A binder for this site has to cover exposed aromatic and aliphatic side chains on a set of strands while also accommodating the acidic and basic residues scattered among them and in the neighbouring loops. The target is a DUF4926 domain-containing protein from Cyanophyceae, and the binder is an antibody Fv.

Target sequence: MTQPKLLDTVALLIKLPSDRLSLVEENSLALEELPIGLVGTIVHIYDRDDALCRYLVEFSDSQGREYAMATLQAQDFLVLQYELVTV

Starting Fv: VH: EVQLVQSGAEVKKPGASVKVSCKASGYTRVHHEYHWVRQAPGQGLEWIGGILVNDGFTYYRRKFQGRVTMTADTSTSTVYMELSSLRSEDTAVYYCARVRLPGRYSLIVIYYWGQGTLVTVSS VL: DVQVTQSPSSLSASVGDRVTITCRSSQSLLGPDGYILLSWYLHKPGKAPQLLIYDASSRASGVPDRFSGSGSGTDFTLTISSLQPEDFATYYCLQSKSSPMTFGQGTKVEIK

Backbone model:
Amino acid sequence: MTQPKLLDTVALLIKLPSDRLSLVEENSLALEELPIGLVGTIVHIYDRDDALCRYLVEFSDSQGREYAMATLQAQDFLVLQYELVTV
Amino acid sequence: EVQLVQSGAEVKKPGASVKVSCKASGYTRVHHEYHWVRQAPGQGLEWIGGILVNDGFTYYRRKFQGRVTMTADTSTSTVYMELSSLRSEDTAVYYCARVRLPGRYSLIVIYYWGQGTLVTVSS
Amino acid sequence: DVQVTQSPSSLSASVGDRVTITCRSSQSLLGPDGYILLSWYLHKPGKAPQLLIYDASSRASGVPDRFSGSGSGTDFTLTISSLQPEDFATYYCLQSKSSPMTFGQGTKVEIK
């Protein structure tokens, strides 16, 4: 698997406690952890020569509204990919 | 509306350290990323570095590596920048800034600014 | 490091004048998702910097429509269509595509 890239869809491999989340203000989810398997989108990549990359992942509600973001390392998520093979 | 309020002006001797605070108030849908920028007299704006508050990940301009430390206290919504081994050329106004994502993807923009903190280094 | 170079370094103008400031980047500022990672700031002594333009051409909230930005790739322009008394300031472009983020040298706009 190549390095995760911008706009990749990912699934959590860890639970995210609320203190790992950047939340919209007045969001009651400030006290709610996010479960393993929750799907999000990579919206930014922080690259530093002397450290592993950090990935900003956005999680949205069923209406596409942003409700939480987290900064993750590659080991914290699985990149979800599909490939249509036509003959 | 996010407001950023910085600590007051400081006067330091060469070789000392200074720690500037930046307290956020108000609300918005905000990624918790802060940057520090300074302006020395007669000079332009200079980016110093940034911090991802929830992870503690920091990234600094090379010239400041080893002398700058950025930290955050999420319980008080305050970020800090400490600059050590001060020299006269570190005399500047230091600004904290917070990002906003006005576009959905990858568009991280330095948007909200503190009022600035004058740090004067003189013998 | 990506360098951005502004011109002119200073200019004198009268209220009502059209003012044009350019910014040239040493590398393309086009991001992988199509955003252009170039922004413009206004800075007055004793005040915090103020975002004017992001994504090369999008005005920040509350910025008057006399401010416009254009450009793509490496060459960018900030235009003030009719200069007002409150527009006398120093203007900076900022590239945010690559760390370290880098400001242009600044363009001081003075009243004639």

All structures and binding effects here are computed, not measured. Numbering runs sequentially along each chain, so it does not follow a standard antibody scheme.

## Design 1: VH V30N

VH Val30, in CDR-H1, only grazes target Ser22 and Leu23. So here's the deal with V30N: it is predicted to bind about as well as the start, which stays the best design so far.

The asparagine finds no lasting partner, while VH Leu52 picks up target Thr71. Giving up such a marginal contact apparently costs little.

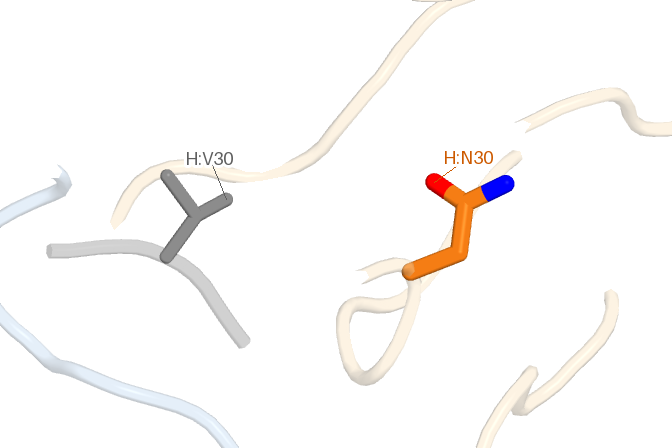
VH V30N, with the old binder laid onto the new pose, the old side chain gray and the new one orange; target residues, blue in other close-ups, are too distant to draw. Only one of the repeated predictions is pictured each time, with dashes for its possible hydrogen bonds; some don't hold up in repeat predictions, and the text doesn't count them.

## Design 2: VH T58W

VH Thr58, in CDR-H2, hydrogen-bonds through its backbone to target Arg48. Once T58W is made, the Fv is expected to grip more tightly than the start, and the swap is carried forward.

Tryptophan keeps the backbone bond and also rests against Arg48. An indole offers a broad face to an arginine side chain, so the added packing plausibly explains the gain.

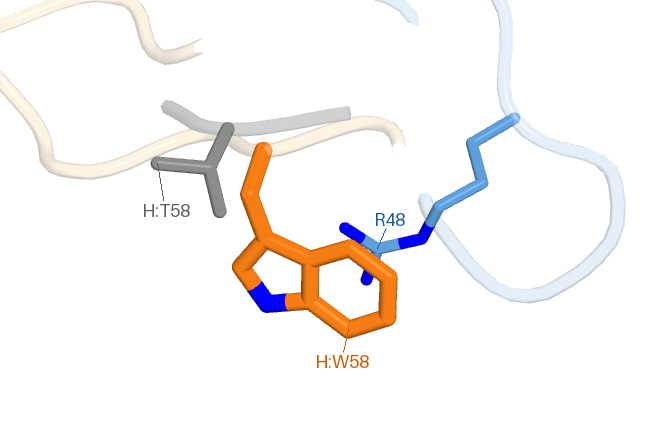
VH T58W beside target Arg48.

## Design 3: VH D55N

VH Asp55, in CDR-H2, forms a salt bridge with target Arg54. Against the best design so far, D55N computes as negative for binding, so aspartate stays.

Asparagine only brushes target Arg54 and Thr71. Since it is nearly the same size as aspartate but neutral, the missing charge is the likely cause.

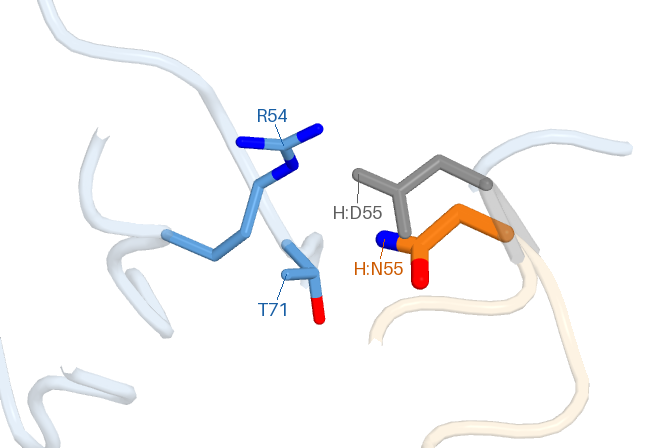
VH D55N with target Arg54 and Thr71.

## Design 4: VH Y27Q

VH Tyr27, in CDR-H1, lies against target Leu23 and Glu26. The prediction for the Y27Q variant is that it binds about the same, and the swap is not kept.

Glutamine holds no consistent contact, which suggests that the ring's packing on this target loop contributes little.

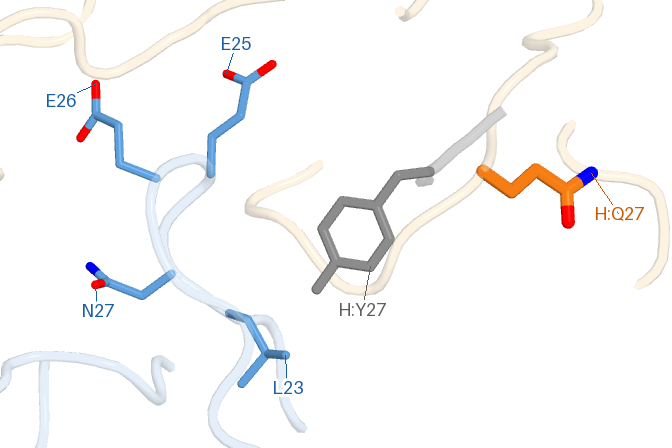
VH Y27Q near target Leu23, Glu25, Glu26 and Asn27.

## Design 5: VH L52Y

VH Leu52, in CDR-H2, sits against target Tyr46. With L52Y in place, the modelled grip is far looser than that of the best design so far. Leucine stays.

The complex cannot be placed reliably, so there are no new contacts to interpret. One possibility is that a long, rigid ring does not fit the space leucine occupies.

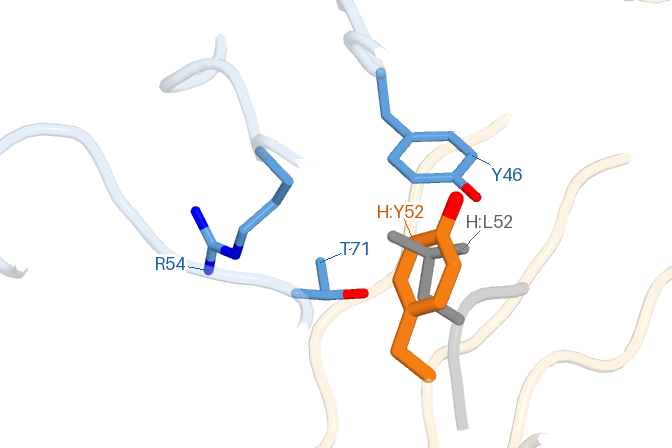
VH L52Y with target Tyr46, Arg54 and Thr71.

## Design 6: VH R104H

VH Arg104, in CDR-H3, makes a salt bridge with target Glu66. The computed result for R104H is flat for binding, and arginine remains.

Histidine loses the bridge and gains no stable replacement. Charge pairs can be worth little when water solvates the separated partners nearly as well, which may be the case here.

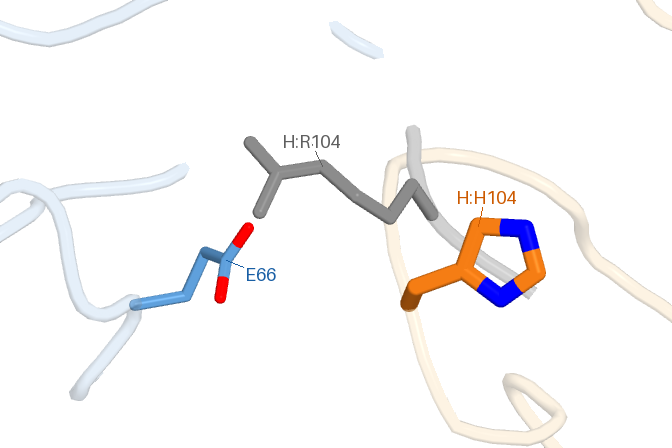
VH R104H and target Glu66.

## Design 7: VL P32V

VL Pro32, in CDR-L1, leans on target Leu6. The story with P32V is about the same predicted binding, so proline is retained.

Valine touches Leu6 too. Either small nonpolar side chain seems adequate for this contact.

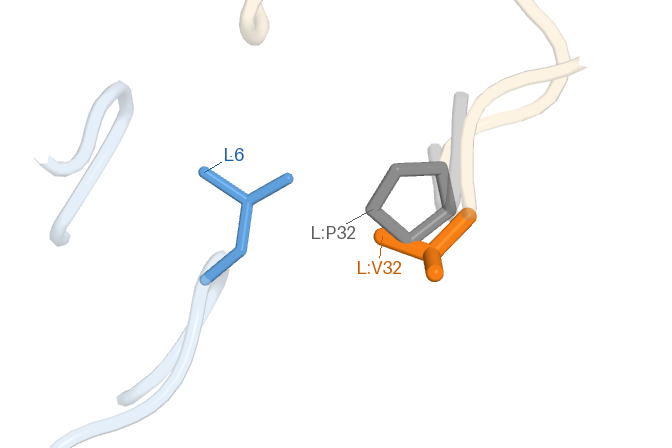
VL P32V beside target Leu6.

## Design 8: VH R29H

VH Arg29, in CDR-H1, packs against target Leu23, and their backbones share a hydrogen bond. After R29H, the Fv is expected to hold on about as tightly as the best design so far, which stands.

Histidine preserves both interactions. A bond between backbones needs no particular side chain, which probably explains the tolerance.

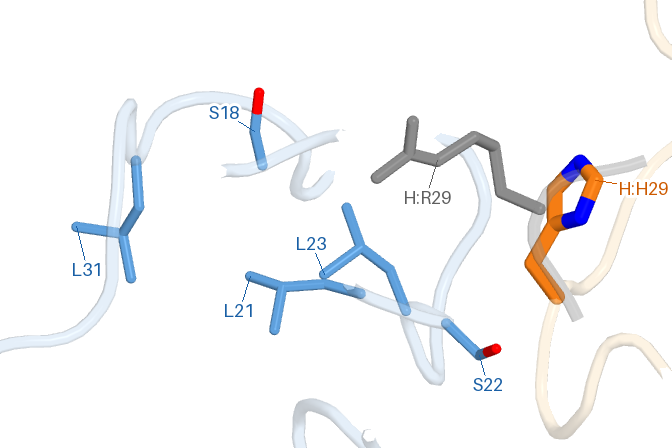
VH R29H among target Ser18, Leu21, Ser22, Leu23 and Leu31.

## Design 9: VH N54D

In the best design so far, VH Asn54 of CDR-H2 makes only glancing contact with target Arg20 and Ser22. N54D computes as neutral for binding and is left out.

Aspartate skims target Arg20 and Thr71 without forming a salt bridge. Simply putting an acid near an arginine does not appear to be enough.

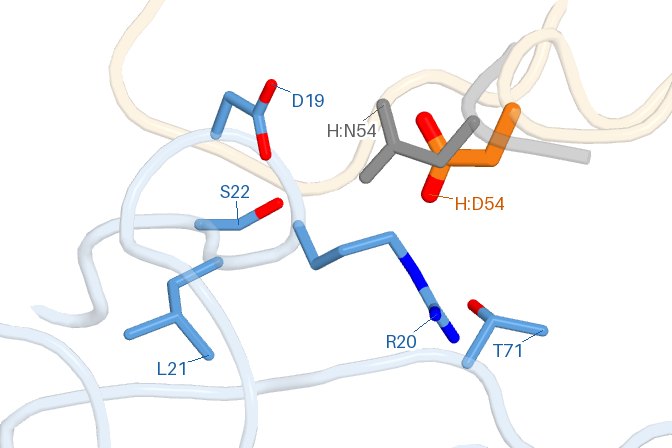
VH N54D near target Asp19, Arg20, Leu21, Ser22 and Thr71.

## Design 10: VH R104S

This swap replaces VH Arg104, the partner of target Glu66, with a much shorter residue. Here's how R104S comes out: predicted binding is about the same, and arginine again stays.

Serine has only faint contact with target Val24, Glu25 and Glu66, and VH Tyr105 comes away from target Val43. Two different replacements now suggest that this bridge is dispensable.

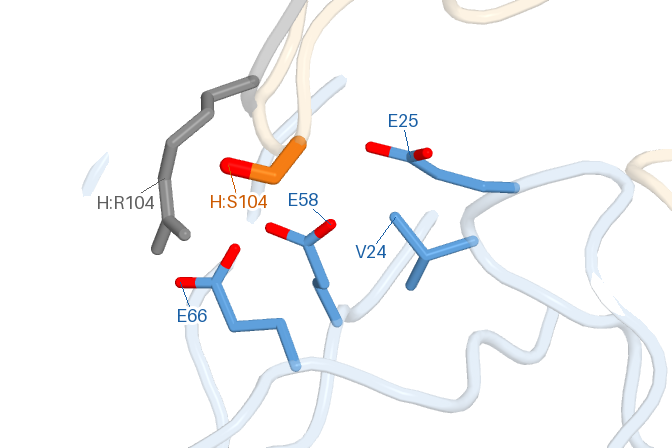
VH R104S, with the old binder laid onto the new pose, near target Val24, Glu25, Glu58 and Glu66.

## Design 11: VH H32K

VH His32, in CDR-H1, touches target Ser22 in the starting complex but has no persistent contact in the best design so far. Once H32K is made, the predicted grip tightens, and the swap joins T58W.

Lysine has no persistent target contact either, although VH Asp55 now packs against target Thr71. The effect may be indirect; the contacts do not really explain it.

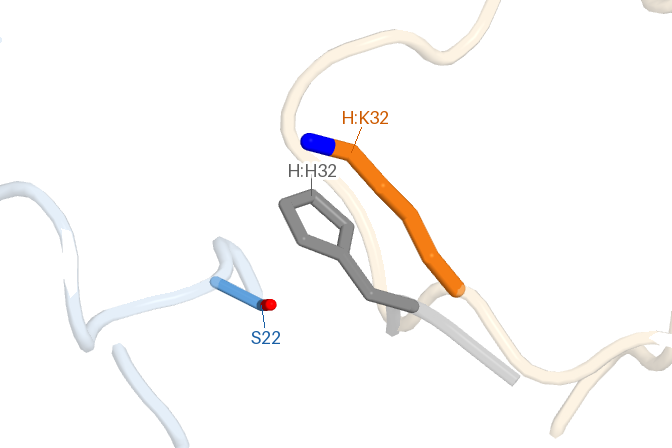
VH H32K with target Ser22.

## Design 12: VH L52F

This swap puts phenylalanine where VH Leu52 meets target Tyr46. Compared with the best design so far, the computed outcome is strongly negative for binding, and L52F is dropped.

The ring contacts target Thr71 instead of Tyr46. VH Asp55 loses its packing against target Arg54 and Thr71, and VH Val30 loses target Glu25. Since tyrosine also fares badly, aromatic bulk is a likelier problem than the hydroxyl.

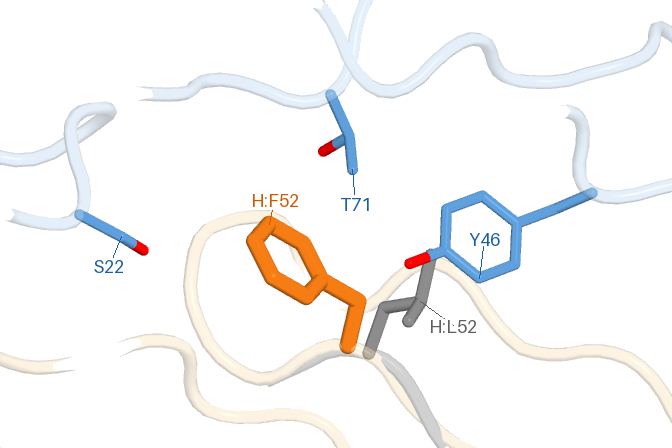
VH L52F with target Ser22, Tyr46 and Thr71.

## Design 13: VH L52V

Here VH Leu52, still against target Tyr46, is shortened by one carbon. The deal with L52V is that it is predicted to bind worse, so leucine stays.

Valine still reaches Tyr46, but its shorter, beta-branched shape probably fills the space less well. Together, the swaps here suggest a close fit to leucine, with extra bulk costing more than a small deficit.

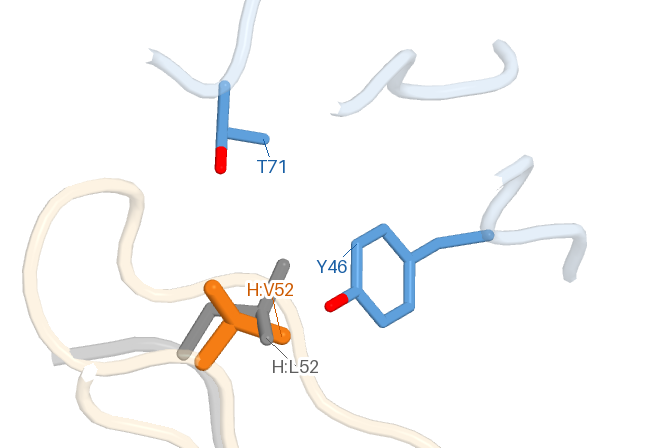
VH L52V with target Tyr46 and Thr71.

## Design 14: VH F57W

VH Phe57, in CDR-H2, nestles against target Tyr46, Arg48 and Arg54. With F57W, the expected grip is about as tight as before, and phenylalanine is kept.

Tryptophan retains those partners and adds target Asp47. VH His31 gains target Met69, VH Tyr59 shifts from target Tyr46 to Arg48, and VH Ser106 from target Val43 to Leu6. The gains and losses may simply cancel.

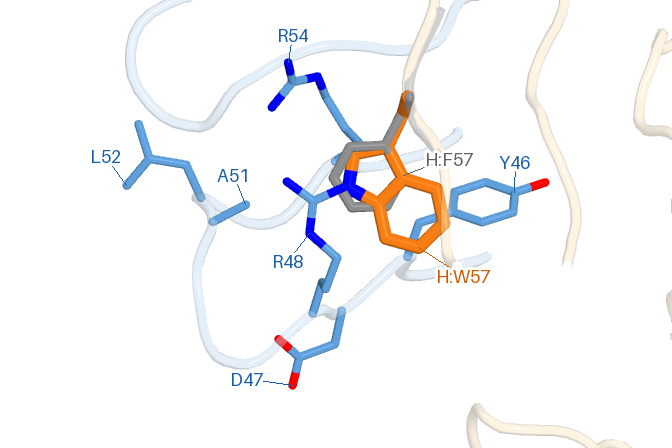
VH F57W among target Tyr46, Asp47, Arg48, Ala51, Leu52 and Arg54.

## Design 15: VH V30G

In the best design so far, VH Val30 lies along target Leu23, Glu25 and Glu26. V30G computes as flat for binding and is not adopted.

Glycine just brushes target Ser22 and Leu23. As with asparagine earlier, the result suggests that little depends on this valine.

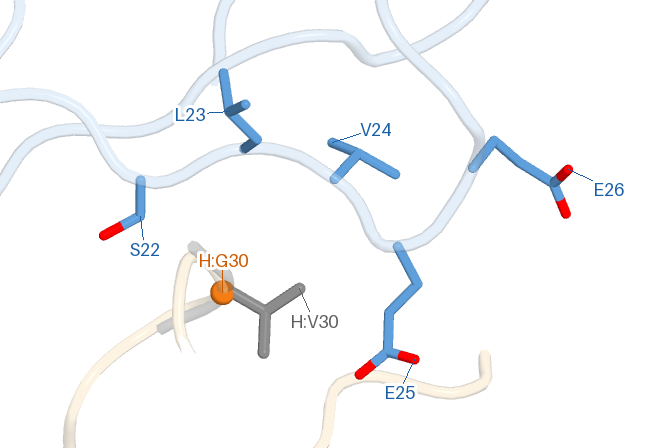
VH V30G beside target Ser22, Leu23, Val24, Glu25 and Glu26.

## Design 16: VH I108R

VH Ile108, in CDR-H3, rests on target His44. The verdict on I108R is weaker predicted binding, so isoleucine stays.

Arginine hydrogen-bonds to His44 and packs against both it and target Tyr46, while VH Val30 loses target Glu25. The local contacts look richer and do not account for the drop. Partly burying a charge without an acidic partner may cost more than they repay.

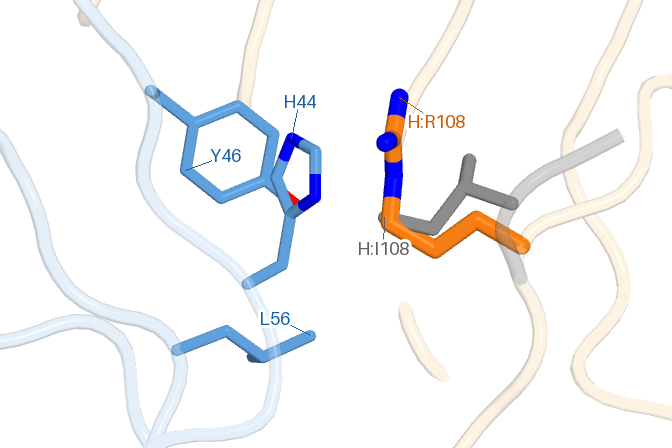
VH I108R with target His44, Tyr46 and Leu56.

## Design 17: VH S106R

VH Ser106, in CDR-H3, touches target Val43. Once S106R is made, the Fv is predicted to grip more tightly than the best design so far, and the swap is carried forward with T58W and H32K.

Arginine packs against target Val24, Val43 and Glu58 and forms a salt bridge with Glu58. VH Tyr105 also gains target Leu7, and VH Ile108 gains target Tyr46. The likely advantage is that the whole arginine is satisfied, with valines for its hydrocarbon stem and an acid for its tip.

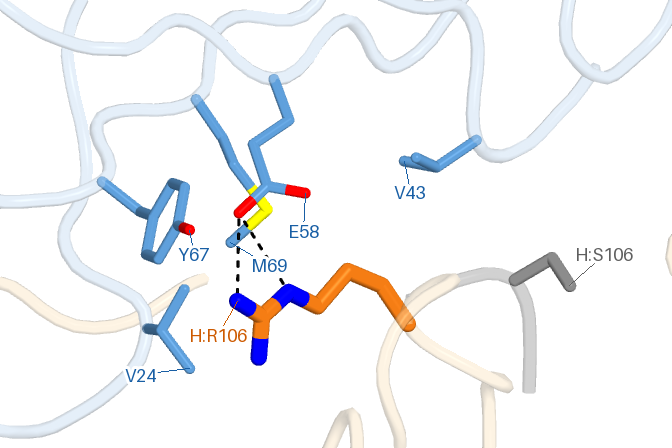
VH S106R among target Val24, Val43, Glu58, Tyr67 and Met69.

## Design 18: VH Y59F

VH Tyr59, in CDR-H2, packs against target Tyr46. Removing its hydroxyl with Y59F leaves computed binding about level, and tyrosine is retained.

Phenylalanine keeps the Tyr46 contact, so the hydroxyl looks unnecessary. Elsewhere, VL Asp33 gains target Leu6, and VH Asp55 loses packing against target Arg54 and Thr71.

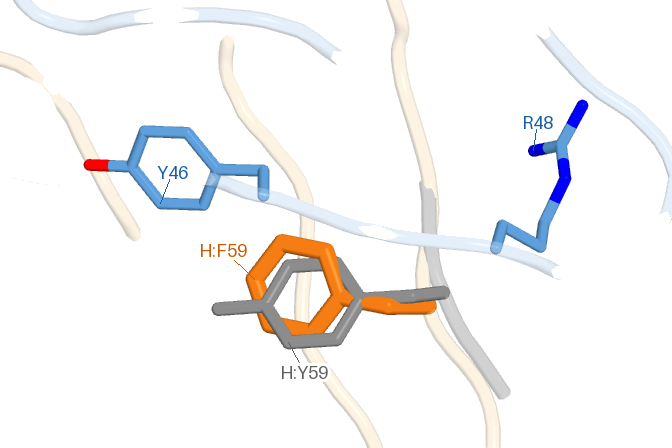
VH Y59F with target Tyr46 and Arg48.

## What this target wants

The best design overall carries VH H32K, T58W and S106R. It is predicted to bind far better than the start, and its interface is modelled with confidence.

Final Fv: VH: EVQLVQSGAEVKKPGASVKVSCKASGYTRVHKEYHWVRQAPGQGLEWIGGILVNDGFWYYRRKFQGRVTMTADTSTSTVYMELSSLRSEDTAVYYCARVRLPGRYRLIVIYYWGQGTLVTVSS VL: DVQVTQSPSSLSASVGDRVTITCRSSQSLLGPDGYILLSWYLHKPGKAPQLLIYDASSRASGVPDRFSGSGSGTDFTLTISSLQPEDFATYYCLQSKSSPMTFGQGTKVEIK

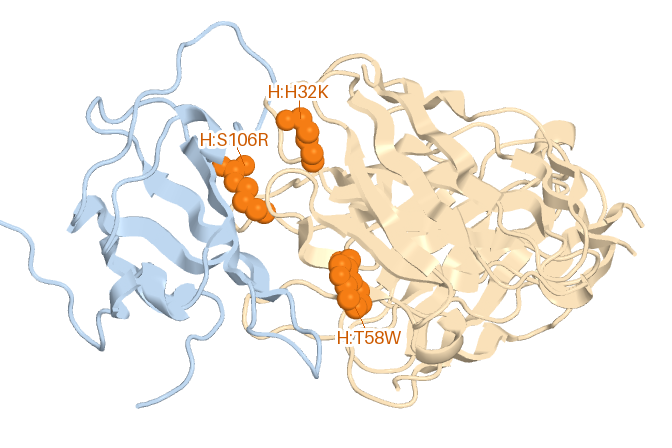
The whole final complex, with the target pale blue, the binder pale orange and the side chains that differ from the start as orange spheres.

The predictions favor a close, largely nonpolar fit around target Tyr46. Leucine at VH 52 beats every alternative tried, and isoleucine is preferred to arginine at VH 108. VH 57 accepts phenylalanine or tryptophan, and VH 59 tyrosine or phenylalanine. VH His31 and Glu33 hydrogen-bond to Tyr46, though no swap tests their importance.

Around that centre, the predictions favor an acid at VH 55 for target Arg54, tryptophan at VH 58 against target Arg48, and arginine at VH 106 reaching past the valines to target Glu58. Lysine is also favored at VH 32, for unclear reasons. VH 27, 29, 30, 54 and 104 and VL 32 tolerate the swaps tried without a predicted gain.

For predicted binding, the things to avoid are an aromatic ring or the shorter valine at VH 52, loss of the negative charge at VH 55, and an arginine with no counter-charge at VH 108.